Engineer: The target is a lysozyme inhibitor LprI N-terminal domain-containing protein from Gammaproteobacteria: MIKLWIKTVFTIVSLWIISSNAVAINTCNSTSGDHQEMILCIQNETASVESQVKKIVSESGEYYGIYKDFYTKQRLAIHEKCSLYINLGGQRGELFMAQCELDGVISLELFVKQYTDDLDNT

The starting minibinder is: MIERIKELIKEALEESGIEVIEMELDLNEETGILHVKAKISPSSADARNHVVVYSDEDDPFFEKAGPVIYEDDDGDYILVVVLVVWGLD

Structure prediction before any mutation:
């Protein structure tokens, strides 16, 4: 008779070491103290995420038109929302806007990936 | 291709009141990531308006430029922006 108890012990060892998925701000903050360099770093991360979405859209075959139209509308909406931070003014407004845009495109990438997986599993 | 993108970006910046003297582009055609570095008129250095040009004919997207305007070591005013470009084929 094998004890179920021994199997349970092995599962404890595989603790989750999950890297945060949205740590771009922390990365940019730890590598630079200059405001302009931090904004540019965040913008580079935003472009990197958008490039990943562009790749998914470009590889979508007959869904290209649907994906492109969806992404275009969502990206514009993200920009319009994040532009509200211009009203704060100064360096804080600029930083908040940049972070808002990055968070927006990260969420959009996650949705596009999930939707693509759902299509593939149908 | 690069020259058309350059014209579109220049038009977008000028439409937002930013006078472009010269512009350098660095496009990665594989990723579509475009780095724009533009020398701008000193009268444009205080531009607070972000500029974003969305092309409505499947032409390239452009993200708003600014607040990344700085004075370089030569006293020139430099605008830097990072974009993702679509429609390059």

Where do they meet?

Analyst: Mostly where binder strands lie against target helices. Binder I33, V68, V80, V82 and V84 cover the target's stretch from I39 to S51, and binder W86 rests on target K54, V57 and Y71. All structures and outcomes here are computed predictions, judged at the interface, rather than measurements.

Engineer: What does I33L do?

Analyst: It gives a much poorer predicted binder. In strand 2, isoleucine sits against target A47 and S51; with leucine, no reliable pose emerges. Both are hydrophobic, so isoleucine's strand-friendly beta branching probably matters.

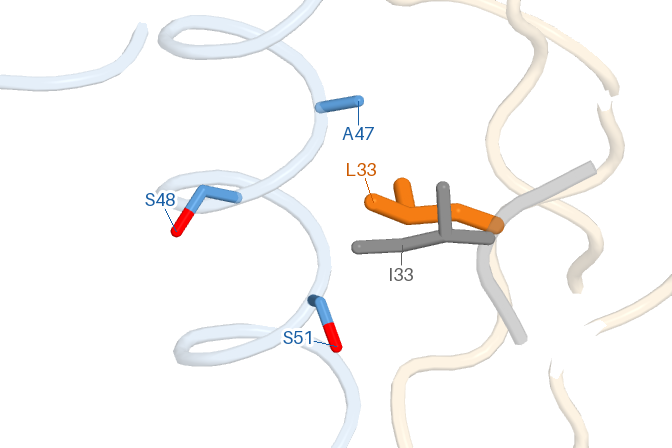
I33L overlaid by target A47, S48 and S51, with the old side chain gray, the new orange and target residues blue. Only one of the repeated predictions is pictured each time, with dashes for its possible hydrogen bonds; some don't hold up in repeat predictions, and the text doesn't count them.

Engineer: And H35S, H50Y, V68M and V84H?

Analyst: The calculation strongly disfavors them, leaving the pose uncertain. Serine may be too short for H35's hydrogen bond to target N44, and larger residues may crowd the valines' places at target I39 and A47.

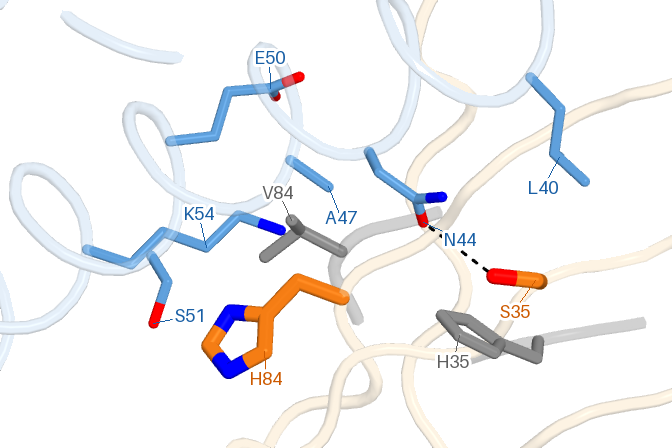
V84H and H35S near target N44, A47 and E50.

Engineer: What about F61K, E63W, V80F and V82Q?

Analyst: This variant is far less likely to bind, by the model, and has no dependable placement. The strand 5 valines meet target L40 and N44, where bulk or polarity might interfere, but no swap is isolated.

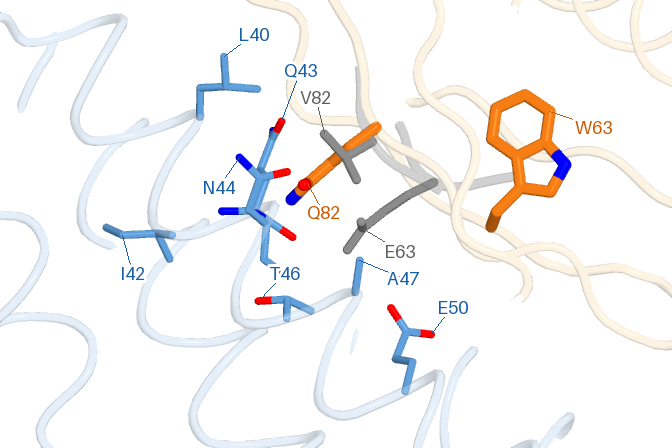
V82Q and E63W overlaid by target N44, T46 and E50.

Engineer: V52H, Y54N and D58E?

Analyst: They make a poorer predicted binder, with an unresolved pose. Strand 3's V52 grazes target H79 and its Y54 leans on target T72; the polar replacements may support that strand less well.

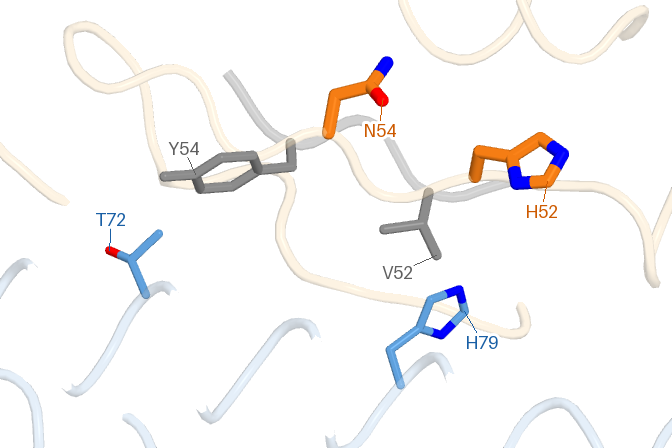
V52H and Y54N near target T72 and H79.

Engineer: How do Y54W, K64M and I69T fare?

Analyst: The variant is about as likely to bind, by the model, so the start remains the working design. Tryptophan loses steady contact with target T72, methionine only skims target H79, and threonine brushes target Q36 as isoleucine does. The diminished contacts seem dispensable.

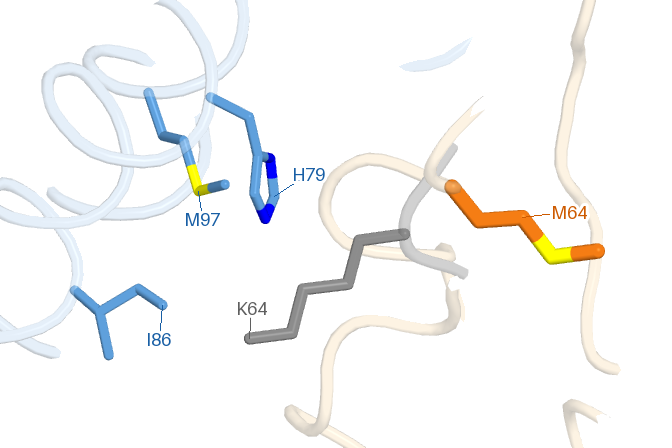
K64M near target H79, I86 and M97.

Engineer: Take T31L, I33R, H50W and V52N.

Analyst: They are heavily disfavored by the calculation, with no trustworthy pose. T31's backbone bonds to target S51, which binder I33 also touches. A long, charged arginine may fit badly there, though the blame could be shared.

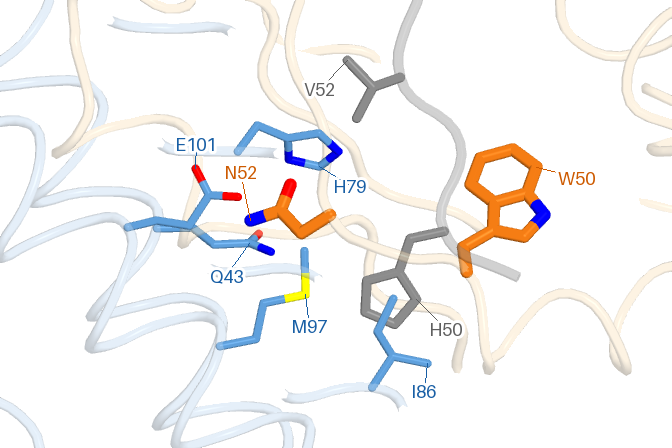
H50W and V52N overlaid by target H79, I86 and M97.

Engineer: And I33H, V82Q, V84Y and W86D?

Analyst: That is a far poorer predicted binder, which the model cannot place reliably. Hydrophobic contacts on strands 2 and 5 change together, and a small, charged aspartate presumably cannot replace tryptophan's ring against target V57 and Y71.

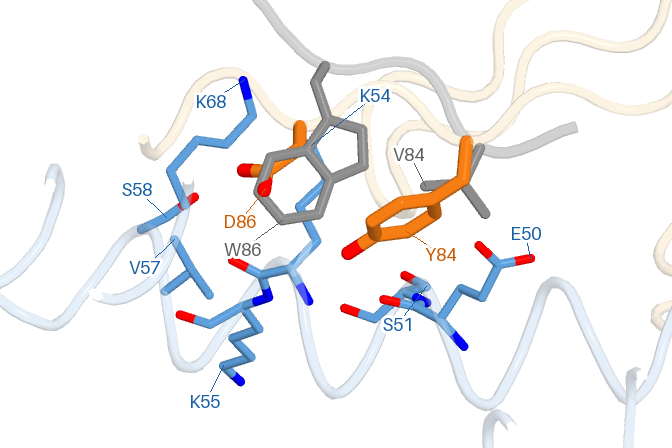
W86D and V84Y overlaid by target E50, K54 and V57.

Engineer: What of G32W, H50W, F61L and E63Q?

Analyst: The calculation disfavors them, and the pose is unclear. Glutamine removes a negative charge near target E50, but tryptophans near target K54, I86 and M97 may cost more than that saves.

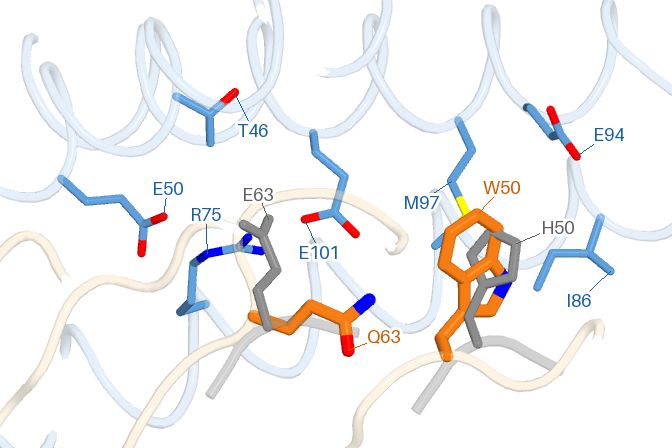
H50W and E63Q overlaid by target E50, I86 and M97.

Engineer: V52I, Y54R, P67A and Y70R?

Analyst: They are neither favored nor disfavored by the calculation, so the start stays. In a shifted pose, strand 4's A67 gains a backbone hydrogen bond to target Q43, and binder R70 a salt bridge to target E37. Lost packing on target I39, T72, I86 and M97 may cancel those gains.

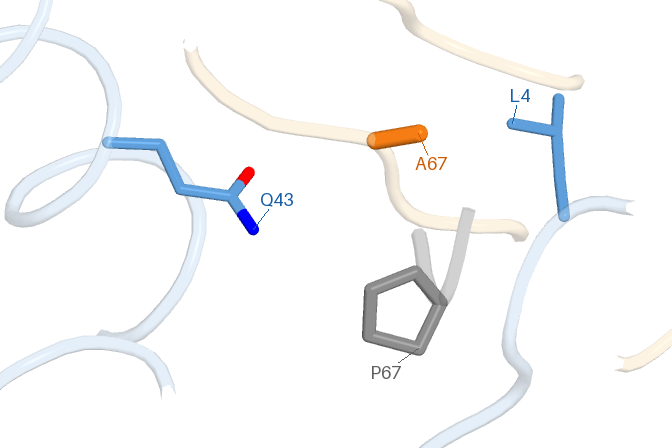
P67A overlaid by target L4 and Q43.

Engineer: What about V51Y, E63M and K64S?

Analyst: This is a better predicted binder and becomes the working design. The loop tyrosine brushes target H79, while serine on strand 4 trades lysine's packing there for light contacts including target Q43 and R75. Methionine has no steady partner but plausibly relieves repulsion from target E50. No single swap can take credit, and binder H35 loses its hydrogen bond.

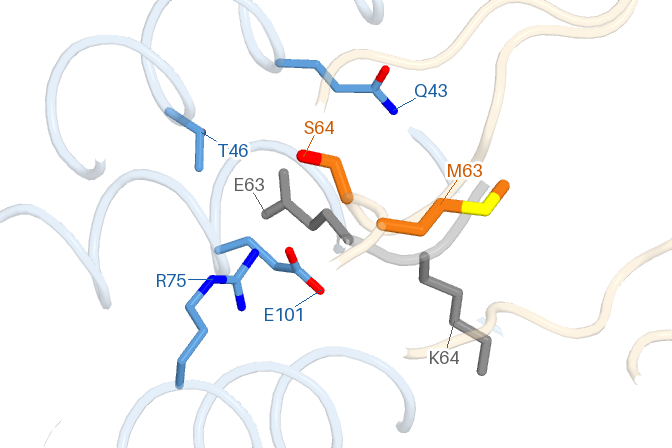
K64S and E63M overlaid by target Q43, T46, R75 and E101.

Engineer: And I33Y, R48I, H50L and D58Q?

Analyst: By the model, binding is much less likely, and no pose is convincing. Isoleucine cannot keep loop R48's salt bridge to target E94, and tyrosine may be too bulky against target A47 and S51.

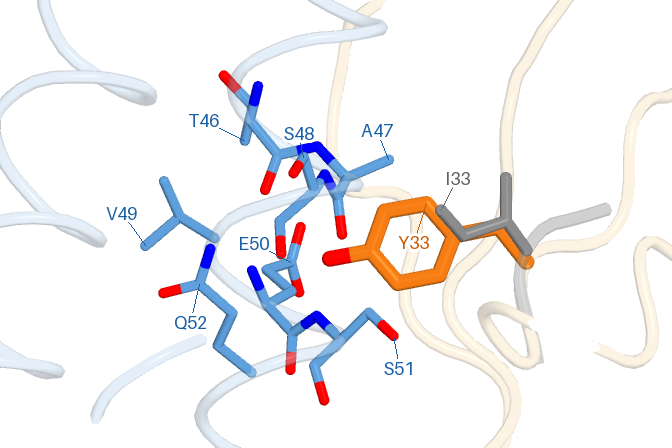
I33Y overlaid by target A47, E50 and S51.

Engineer: What does V80Y do?

Analyst: It gives a comparable predicted binder and is not kept. Tyrosine rests on target L40 as valine does, suggesting spare room. Elsewhere, binder D59, F61 and M63 gain contacts while binder F62 loses packing.

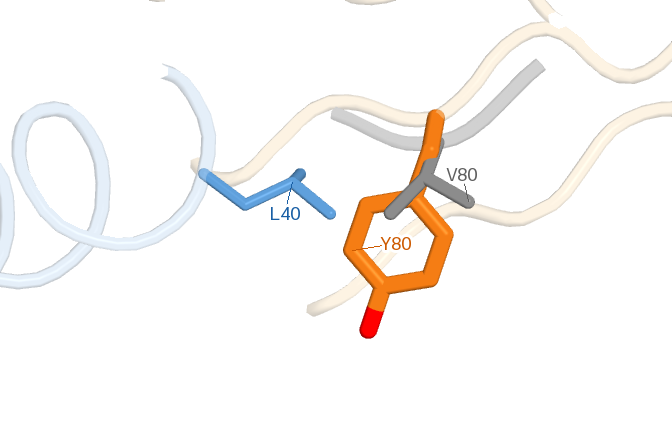
V80Y beside target L40.

Engineer: And Y54F?

Analyst: The calculation has no real preference, so tyrosine stays. The pose shifts and the ring loses its hold on target T72, again suggesting that this contact adds little.

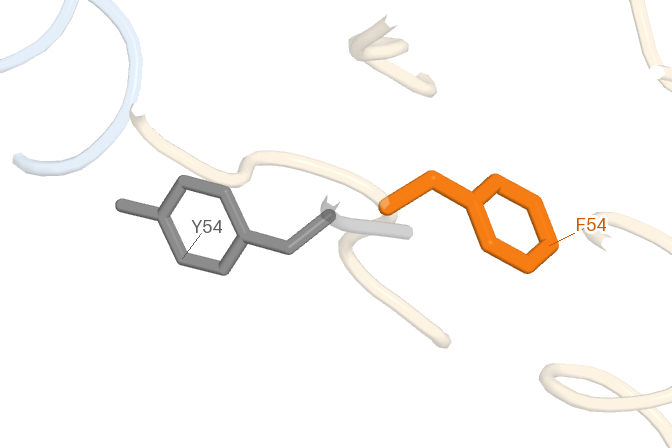
Y54F overlaid, with no target residue near enough to draw.

Engineer: How about V68S?

Analyst: Binding is about equally likely, by the model, and valine stays. Valine on strand 4 nestles against target Q36, I39 and L40, whereas the smaller serine only grazes that area. The return of binder H35's bond to target N44 may compensate.

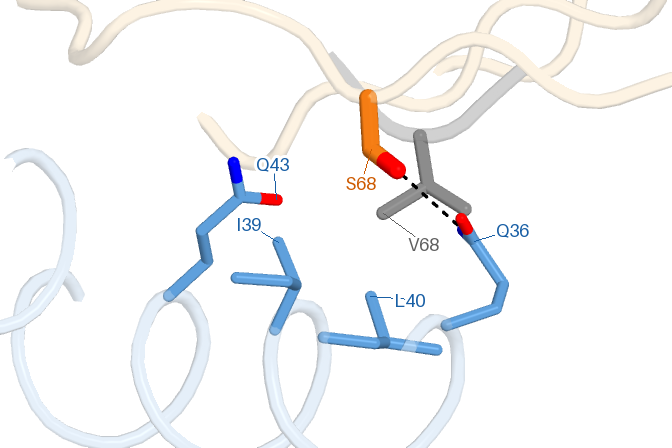
V68S near target Q36, I39, L40 and Q43.

Engineer: Take R48K, S55D, P67A and V82I.

Analyst: The calculation favors this variant, which becomes the working design. As the pose shifts, loop D55 forms a salt bridge with target K68, and the larger I82 settles against target Q43 and N44. Binder A67 hydrogen-bonds to target Q43, perhaps because alanine has the backbone NH that proline lacks. Together these apparently outweigh losses such as R48's salt bridge to target E94.

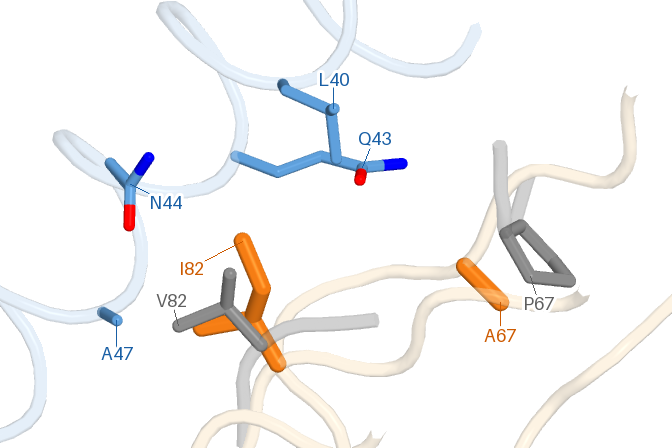
V82I and P67A near target L40, Q43, N44 and A47.

Engineer: G66L, V68D and W86Y?

Analyst: They yield a much poorer predicted binder without a settled pose. Aspartate brings charge to hydrophobic target I39 and L40, where neutral serine is tolerated. Leucine could also crowd target Q43, and tyrosine may cover target V57 and Y71 less fully.

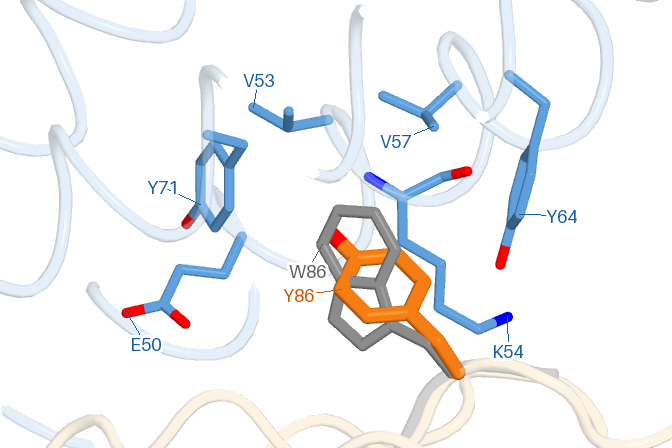
W86Y overlaid by target K54, V57 and Y71.

Engineer: And H50I?

Analyst: It is more likely to bind, by the model, and joins the working design. The loop histidine has no steady partner by now, and isoleucine just brushes target T8. The pose shifts, and binder V84 loses its packing on target E50. These contacts do not explain the gain.

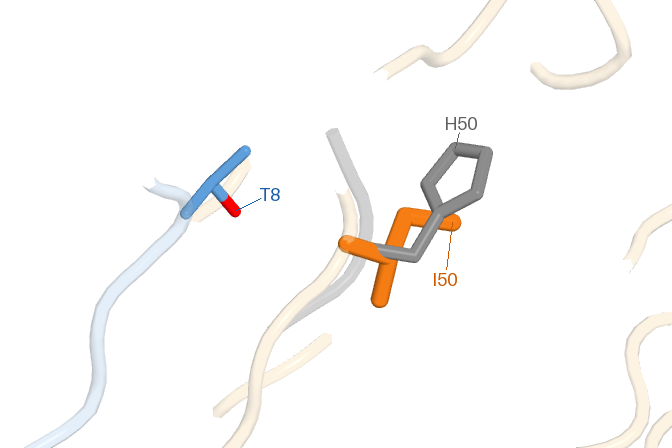
H50I overlaid by target T8.

Engineer: Which design is best overall?

Analyst: The one carrying R48K, H50I, V51Y, S55D, E63M, K64S, P67A and V82I, a far better predicted binder than the start, with a confidently modelled interface: MIERIKELIKEALEESGIEVIEMELDLNEETGILHVKAKISPSSADAKNIYVVYDDEDDPFFMSAGAVIYEDDDGDYILVVILVVWGLD

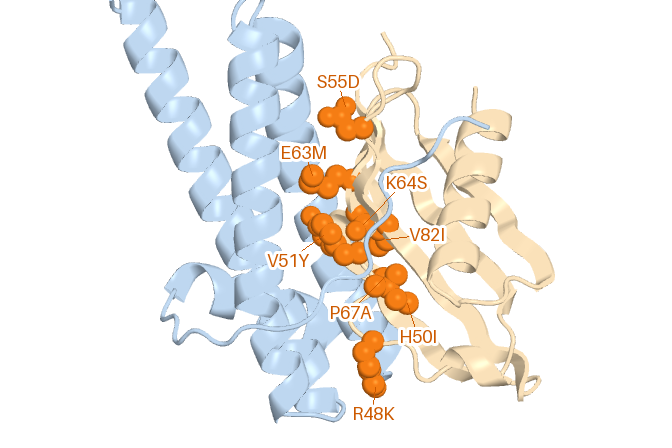
The final complex, target pale blue and binder pale orange, with side chains changed from the start as orange spheres.

Engineer: What does this target want from a binder?

Analyst: The predictions favor a largely hydrophobic sheet against its helices: beta-branched binder I33, I82 and V84 along target Q43 to K54, and broad binder W86 over target V57 and Y71. Binder Y51 and M63 add aromatic and flexible packing around target R75. Polar links come from binder H35 to target N44, binder A67's backbone to target Q43, and acidic binder D55 to target K68. Binder positions 54 and 80 allow some variety.

They argue most directly against replacing binder I33, even with leucine. Less certainly, since the swaps come in groups, they disfavor negative charge at binder positions 63 and 68, glutamine at 82, rings at 84 and smaller residues at 86.